Side-chain swaps in a minibinder against a bacterial restriction endonuclease R subunit

The target is a bacterial protein annotated as restriction endonuclease, type I, EcoRI, R subunit/Type III, possibly a single domain of it.

Target sequence: MSYSEFTINDLRDKFNIVIKEVETVVSPFETIQPSELLKETLKENIPLALGIDTEKARSELIVIPVLVEIRKLNNRQISLFSGTDLTVDKEKGLNGVCDFILSHSPEQMFLNAPIFTLVEAKNDNIKSGIPQCIAEMIASQLFNQKRNNSIPCIYGAVTTGSIWKFLKLQDNQVSVEMLEHFIENIESILGILMQIVRTTAPQI

Starting binder sequence: METPEERRRRLYRYLKVFFIELYKQFKGKEGLPSFEDISDEDVEELMKDPEGFLEKYFPDPEERKKFLKKFQERLEAFLRLLQ

This is the structural model for those sequences.
Amino acid sequence: MSYSEFTINDLRDKFNIVIKEVETVVSPFETIQPSELLKETLKENIPLALGIDTEKARSELIVIPVLVEIRKLNNRQISLFSGTDLTVDKEKGLNGVCDFILSHSPEQMFLNAPIFTLVEAKNDNIKSGIPQCIAEMIASQLFNQKRNNSIPCIYGAVTTGSIWKFLKLQDNQVSVEMLEHFIENIESILGILMQIVRTTAPQI
Amino acid sequence: METPEERRRRLYRYLKVFFIELYKQFKGKEGLPSFEDISDEDVEELMKDPEGFLEKYFPDPEERKKFLKKFQERLEAFLRLLQ
Repeated sequence: MSYSEFTINDLRDKFNIVIKEVETVVSPFETIQPSELLKETLKENIPLALGIDTEKARSELIVIPVLVEIRKLNNRQISLFSGTDLTVDKEKGLNGVCDFILSHSPEQMFLNAPIFTLVEAKNDNIKSGIPQCIAEMIASQLFNQKRNNSIPCIYGAVTTGSIWKFLKLQDNQVSVEMLEHFIENIESILGILMQIVRTTAPQI
Repeated sequence: METPEERRRRLYRYLKVFFIELYKQFKGKEGLPSFEDISDEDVEELMKDPEGFLEKYFPDPEERKKFLKKFQERLEAFLRLLQ
């Protein structure tokens, strides 16, 4: 079993999680205007990604540029990983390749705690990516615990590039956002991601 | 330098892509039109009479109304992002 094979019921039964639907996961937040570089990148890449319509194209052309902007906005003091194995407990199925991982460790060559956000890319149905994203968030929580670097909340996102939906894991409770965020409102997506960085940041 | 006709073709390309993406969000891949299925004349009709145009894609009036609402709400911001 791996991250992609979990159902919601598997997650409830195996990890004793409680899933709640909430209107928003991050509130309040301040909108952030994209850099000129990100604006021009999205202008070129969005029609291309949507036309190709694969998870890989949407990831490479839309999702990564957004996450790179977030790392830049944080003076590159957070690390960003793409297509990286996160194996924490193989017997429980907490193993596999994660699309995107954000960590408060500035160490960029190797993944280190604390992981604070998982981003899962899909080309079609956001809902279908939610169980996998939750499994990856649970694994991240355990990864941090094993390294004595726990943080109160792990966040997640499932995205097609054009639509973003956010999740929050705290203790054993997963909050799934009812609201969808659209790429044409990139200033909101950047604002939400930056608020996540601030909320999860080590205090000292 | 982009000519006025080149700019119109680019805009129509964006409208086709946006329609197909929003269609996919509503109906998934079943019946998903290709870029080639949507002519420039189809784009003109969508702009002039969206309800009439949408009848062939969304025969159910309630589903068609929901789609049109989303299309109108998001279109301006989408085009602004790409302009």

All structures and outcomes described here are computed rather than measured, and each effect is judged at the interface of a predicted complex.

Round 1 makes two swaps in helix 4 of the binder, Ala77 to Val and Leu82 to Tyr. Ala77 rests on target Glu184, and Leu82 lies against target Lys43, Ile46 and Pro47. The predicted effect on binding is negative, so the starting design remains the reference. The binder adopts a different pose, with Val77 grazing target Leu179 and Glu180, and Tyr82 against target Asn185. The larger side chains may not fit the original arrangement, but their effects cannot be separated.

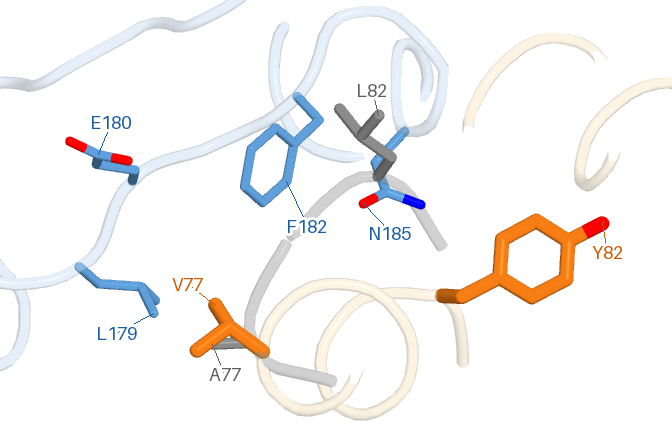
Ala77 to Val and Leu82 to Tyr near target Leu179, Glu180, Phe182 and Asn185, with the old binder laid onto the new pose, old side chains in gray, new ones in orange and target residues in blue. Throughout, dashed lines are the polar contacts of just the one model drawn; the text goes by what most predictions agree on, which may be fewer bonds.

Round 2 swaps Glu21 to Asp in binder helix 1. Glu21 touches target Leu50, forms a salt bridge with target Arg58 and hydrogen-bonds to target Ser162. Predicted affinity increases, and this design becomes the reference. Asp21 keeps all these interactions, although binder Val17 loses contact with target Leu50. The contacts do not explain the gain, but a shorter acid may give up less flexibility in reaching the same partners.

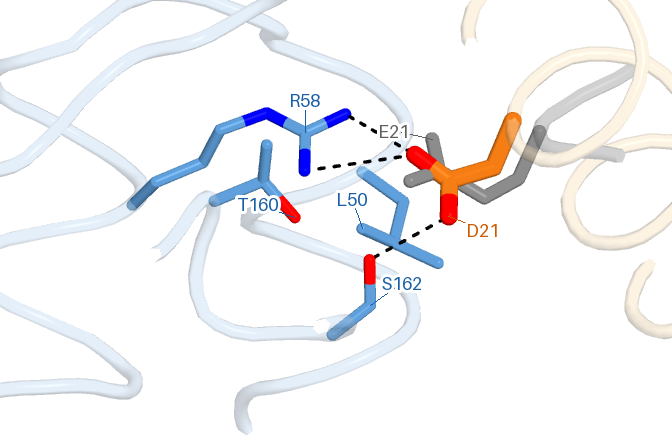
Glu21 to Asp, with target Leu50, Arg58, Thr160 and Ser162.

Round 3 swaps Leu81 to Phe in binder helix 4, where the leucine contacts target Ile46, Ile183 and Glu184. Against the reference, modelled binding is weaker, and the swap is dropped. Phe81 spreads over target Leu42, Lys43, Ile46, Glu184 and Ile186, and binder Lys70 gains a salt bridge to target Glu180. However, binder Phe78 leaves target Ile46 and Leu50, and binder Leu82 leaves target Lys43. In this setting the ring seems to find room at its neighbors' expense.

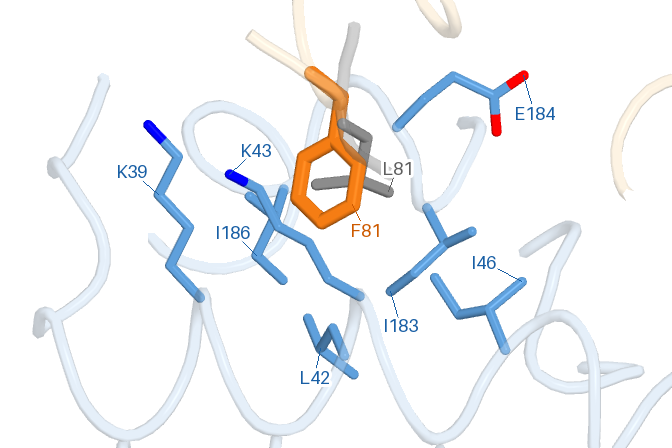
Leu81 to Phe, with target Leu42, Lys43, Ile46, Ile183, Glu184 and Ile186.

Round 4 examines Lys24 to Asn in binder helix 1. The lysine pairs with target Asp53, touches target Asp124 and hydrogen-bonds to the backbone of target Asn123, while lying near the like charge of target Arg58. Predicted binding is essentially unaffected, and Lys24 is retained. Asn24 keeps only the backbone hydrogen bond, but binder Lys29 takes over the salt bridge to Asp53. That replacement, together with relief of the repulsion, may offset the loss.

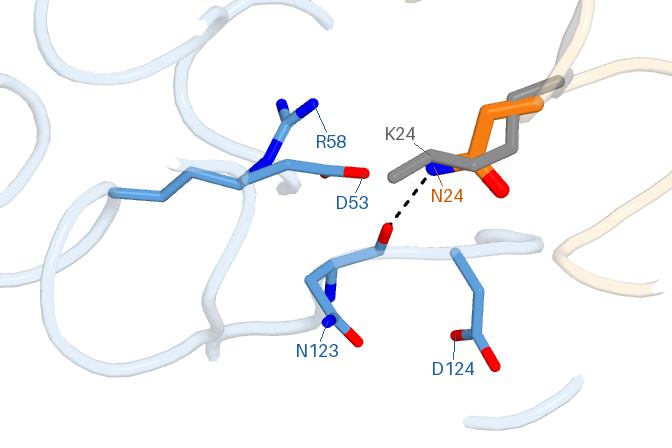
Lys24 to Asn, with target Asp53, Arg58, Asn123 and Asp124.

Round 5 swaps Phe18 to Met in binder helix 1, where the ring has no persistent contact with the target. The computed effect on binding is positive, and Met18 joins Asp21 in the reference. Met18 only brushes target Leu50 and Glu184, but the interface shifts around it. Binder Tyr14 now touches and hydrogen-bonds to Glu184, and binder Val17 reaches target Pro47, while binder Phe78 and Leu81 leave target Ile46. The benefit is probably indirect, with the flexible methionine letting helix 1 settle differently.

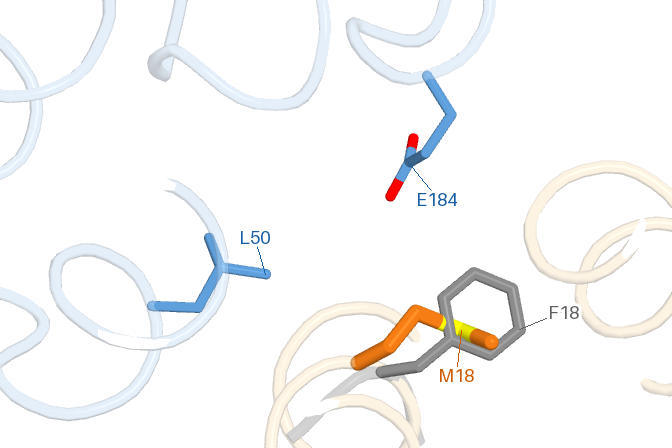
Phe18 to Met, with target Leu50 and Glu184.

Round 6 tests binder Leu81 to Phe on the new reference, in which the leucine lies against target Lys39. Predicted affinity is roughly maintained, and Leu81 stays. Phe81 makes only glancing contact with target Lys39, Lys43, Glu184 and Ile186, and binder Ala77 gains contact with target Asn185. Its neighbors lose nothing this time, which may be why the ring is tolerated here but not in round 3.

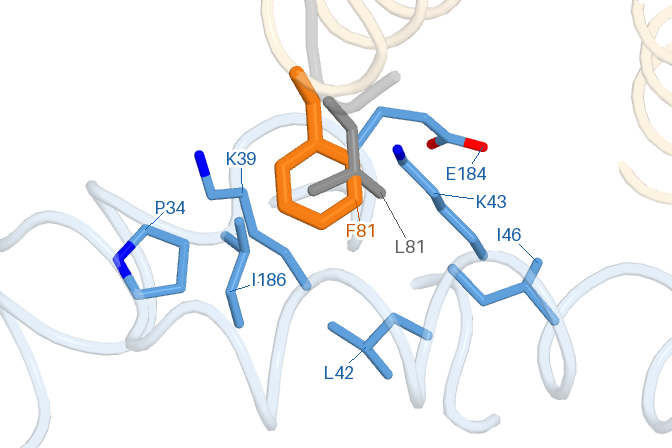
Leu81 to Phe, with target Lys39, Lys43, Glu184 and Ile186.

Round 7 combines Phe78 to Ile with Arg80 to Ala in binder helix 4. Phe78 touches target Glu184, while Arg80 hydrogen-bonds to target Asn185 and forms a salt bridge with target Glu187. The pair is predicted to bind more weakly than the reference and is discarded. Ile78 still meets Glu184, but Ala80 has no lasting contact, and binder Glu73 and Arg74 lose packing on target Phe182 and Glu184, respectively. Removing the arginine's polar links is a plausible cause, although neither swap is tested alone.

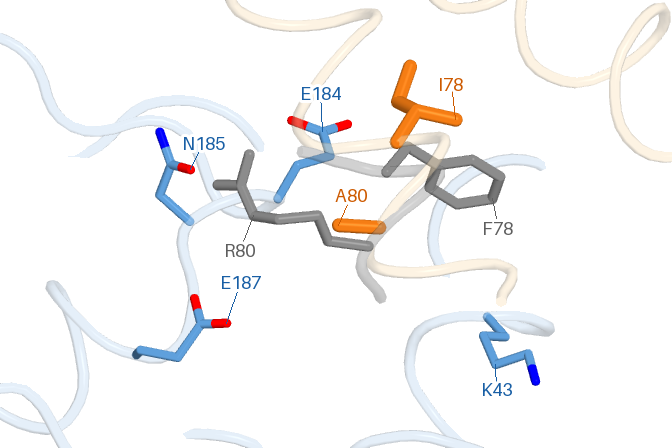
Phe78 to Ile and Arg80 to Ala, with target Lys43, Glu184, Asn185 and Glu187.

Round 8 examines Arg74 to Phe in binder helix 4. The arginine lies across target Phe182 and Glu184 and forms a salt bridge with the latter. Predicted binding is greatly diminished, so Arg74 stays. The variant cannot be placed on the target reliably, leaving its contacts unknown. Arginine offers both a long chain for packing and a positive charge, and a neutral ring presumably cannot replace that charge beside the glutamate.

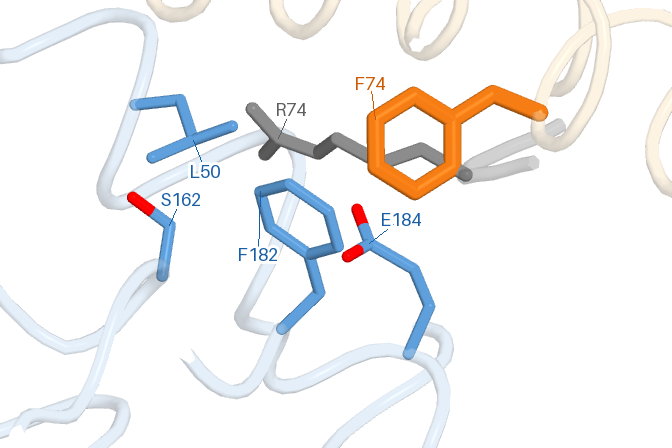
Arg74 to Phe, with the variant laid onto the earlier pose near target Leu50, Ser162, Phe182 and Glu184.

Round 9 swaps Leu82 to Glu near the end of binder helix 4, where the leucine touches target Lys43. The predicted effect on binding is about neutral, and the reference is unchanged. Glu82 merely skims Lys43 and forms no salt bridge. Binder Arg10 comes near the like charge of that lysine, and binder Lys24 adds packing against target Asp53. Position 82 appears peripheral in this pose.

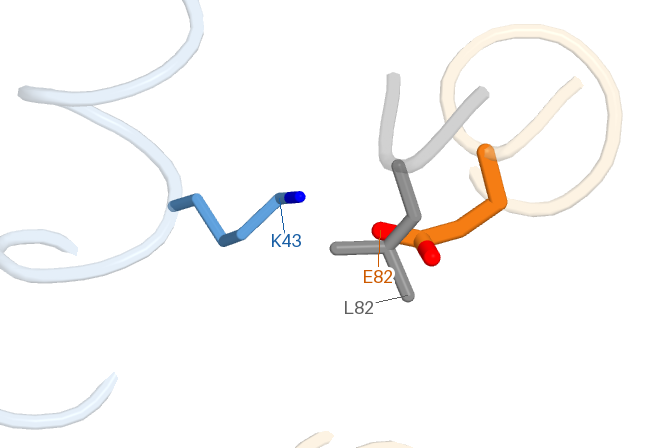
Leu82 to Glu, with target Lys43.

Round 10 swaps Lys29 to Ser in a binder loop, where the lysine touches target Asp124 and forms a salt bridge with it. Computed affinity holds at about the reference level, and the swap is not adopted. Ser29 makes no consistent contact with the target. The lost bridge may be worth little because water competes well for charges on flexible loops.

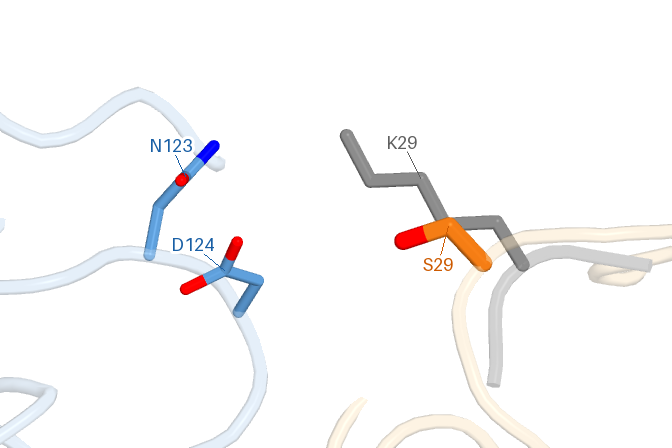
Lys29 to Ser, with target Asn123 and Asp124.

Round 11 swaps binder Asp21 to Glu, the starting residue. Asp21 touches target Leu50 and bonds with target Arg58 and Ser162. Relative to the reference, predicted binding is much weaker, and Asp21 is kept. Glu21 preserves the polar bonds but loses Leu50. In helix 4, binder Lys70 leaves target Phe182, and binder Arg80 loses its salt bridge to target Glu187. Together with round 2, this suggests that length matters as well as charge, perhaps because the longer acid alters how the whole binder sits.

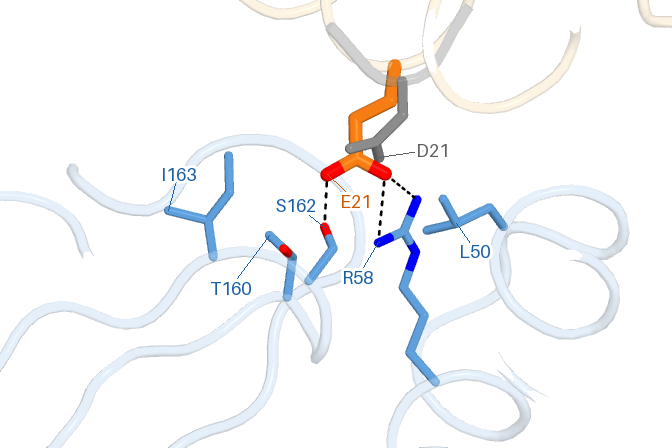
Asp21 to Glu, with target Leu50, Arg58, Thr160, Ser162 and Ile163.

Round 12 examines Tyr14 to Met in binder helix 1. The tyrosine lies against target Ile46, Pro47 and Glu184 and hydrogen-bonds to the glutamate. Modelled binding is sharply diminished, and the swap is rejected. No dependable pose emerges. Methionine lacks both the flat ring and the hydroxyl, so it probably cannot link the target's nonpolar helix face to the acid in its loop.

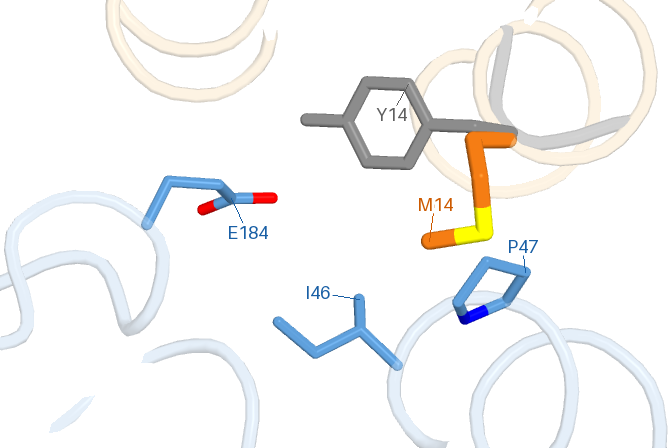
Tyr14 to Met, with the variant laid onto the earlier pose near target Ile46, Pro47 and Glu184.

Round 13 pairs Arg13 to Pro with Met18 to Glu in binder helix 1. Arg13 has no regular target contact, and Met18 lightly touches target Leu50 and Glu184. The predicted effect on binding is strongly negative, and neither swap is kept. The position of the binder becomes uncertain. Proline could disrupt the helix, and glutamate would put a negative charge between a leucine and another acid, so either or both may be responsible.

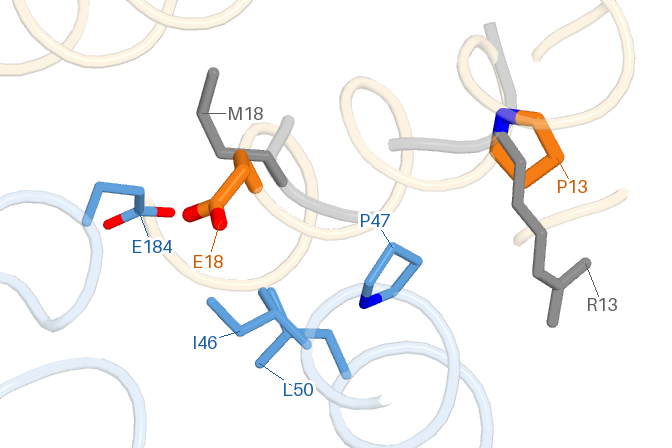
Arg13 to Pro and Met18 to Glu, with the variant laid onto the earlier pose near target Ile46, Pro47, Leu50 and Glu184.

Round 14 combines Val17 to Leu in binder helix 1 with Leu82 to Glu in helix 4. Val17 contacts target Pro47, Leu50 and Gly51, and Leu82 contacts target Lys43. Predicted affinity increases, and both swaps enter the reference. Leu17 lies on Pro47 and Leu50, Glu82 again only skims Lys43, and binder Leu81 gains contact with target Glu184. Since Glu82 alone is neutral in round 9, Leu17 is the likely source of the gain. It touches no new target residue, but may fit this nonpolar patch more closely, and leucine suits a helix better than valine does.

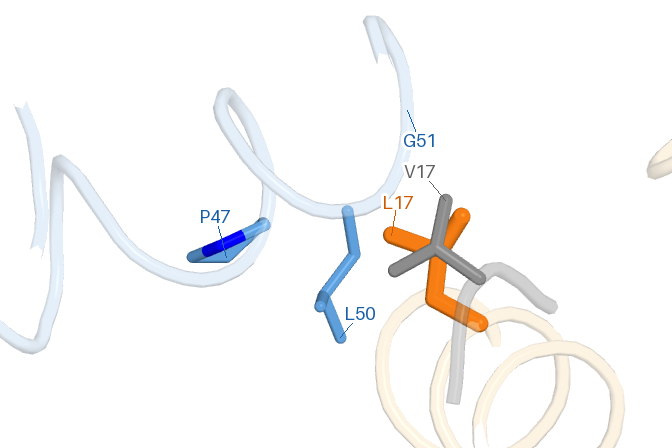
Val17 to Leu, with target Pro47, Leu50 and Gly51.

Round 15 tests binder Arg74 to Phe on this reference, where the arginine still lies on target Phe182 and pairs with target Glu184. Computed binding is weaker than for the reference, and Arg74 remains. Unlike in round 8, a pose is obtained, with Phe74 against both target residues. Binder Met18 and Leu22 also gain contact with Phe182, but the salt bridge is gone. The added packing apparently does not compensate for the missing charge.

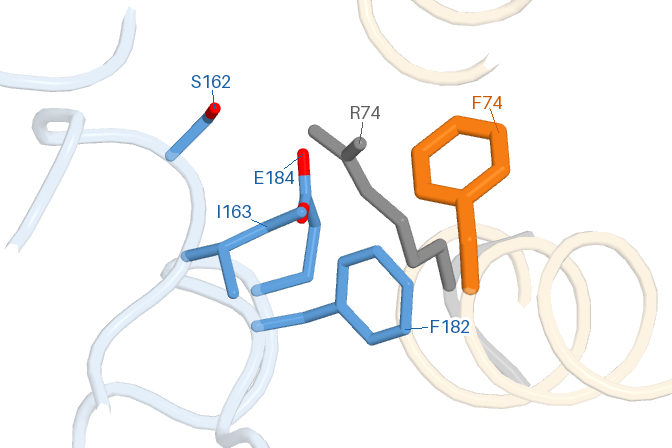
Arg74 to Phe, with target Ser162, Ile163, Phe182 and Glu184.

The best design overall comes from round 14 and carries Val17 to Leu, Phe18 to Met, Glu21 to Asp and Leu82 to Glu. It is predicted to bind far better than the starting design, and its interface is modelled with confidence.

Final binder sequence: METPEERRRRLYRYLKLMFIDLYKQFKGKEGLPSFEDISDEDVEELMKDPEGFLEKYFPDPEERKKFLKKFQERLEAFLRLEQ

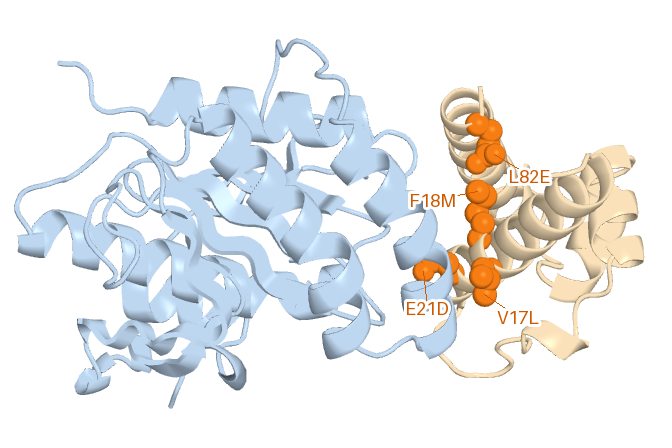
The whole final complex, with the target in pale blue, the binder in pale orange and the side chains that differ from the start as orange spheres.

For this target, the predictions favor an interface carried by binder helices 1 and 4. In helix 1, they favor tyrosine at position 14 to span target Ile46, Pro47 and Glu184, leucine at 17 against target Pro47 and Leu50, and flexible, nonpolar methionine at 18. Position 21 does best with a short acid facing target Arg58 and Ser162. In helix 4, they favor arginine at 74 over target Phe182 and Glu184 and, less certainly, arginine at 80 beside target Asn185 and Glu187. Binder positions 24 and 29 each tolerate a small polar residue, and 82 tolerates glutamate, while phenylalanine at 81 brings no predicted benefit. The predictions argue against lengthening the acid at 21, replacing the tyrosine at 14 with methionine, or trading the charge at 74 for a ring. They also disfavor, as pairs, proline at 13 with an acid at 18, and bulkier side chains at 77 and 82.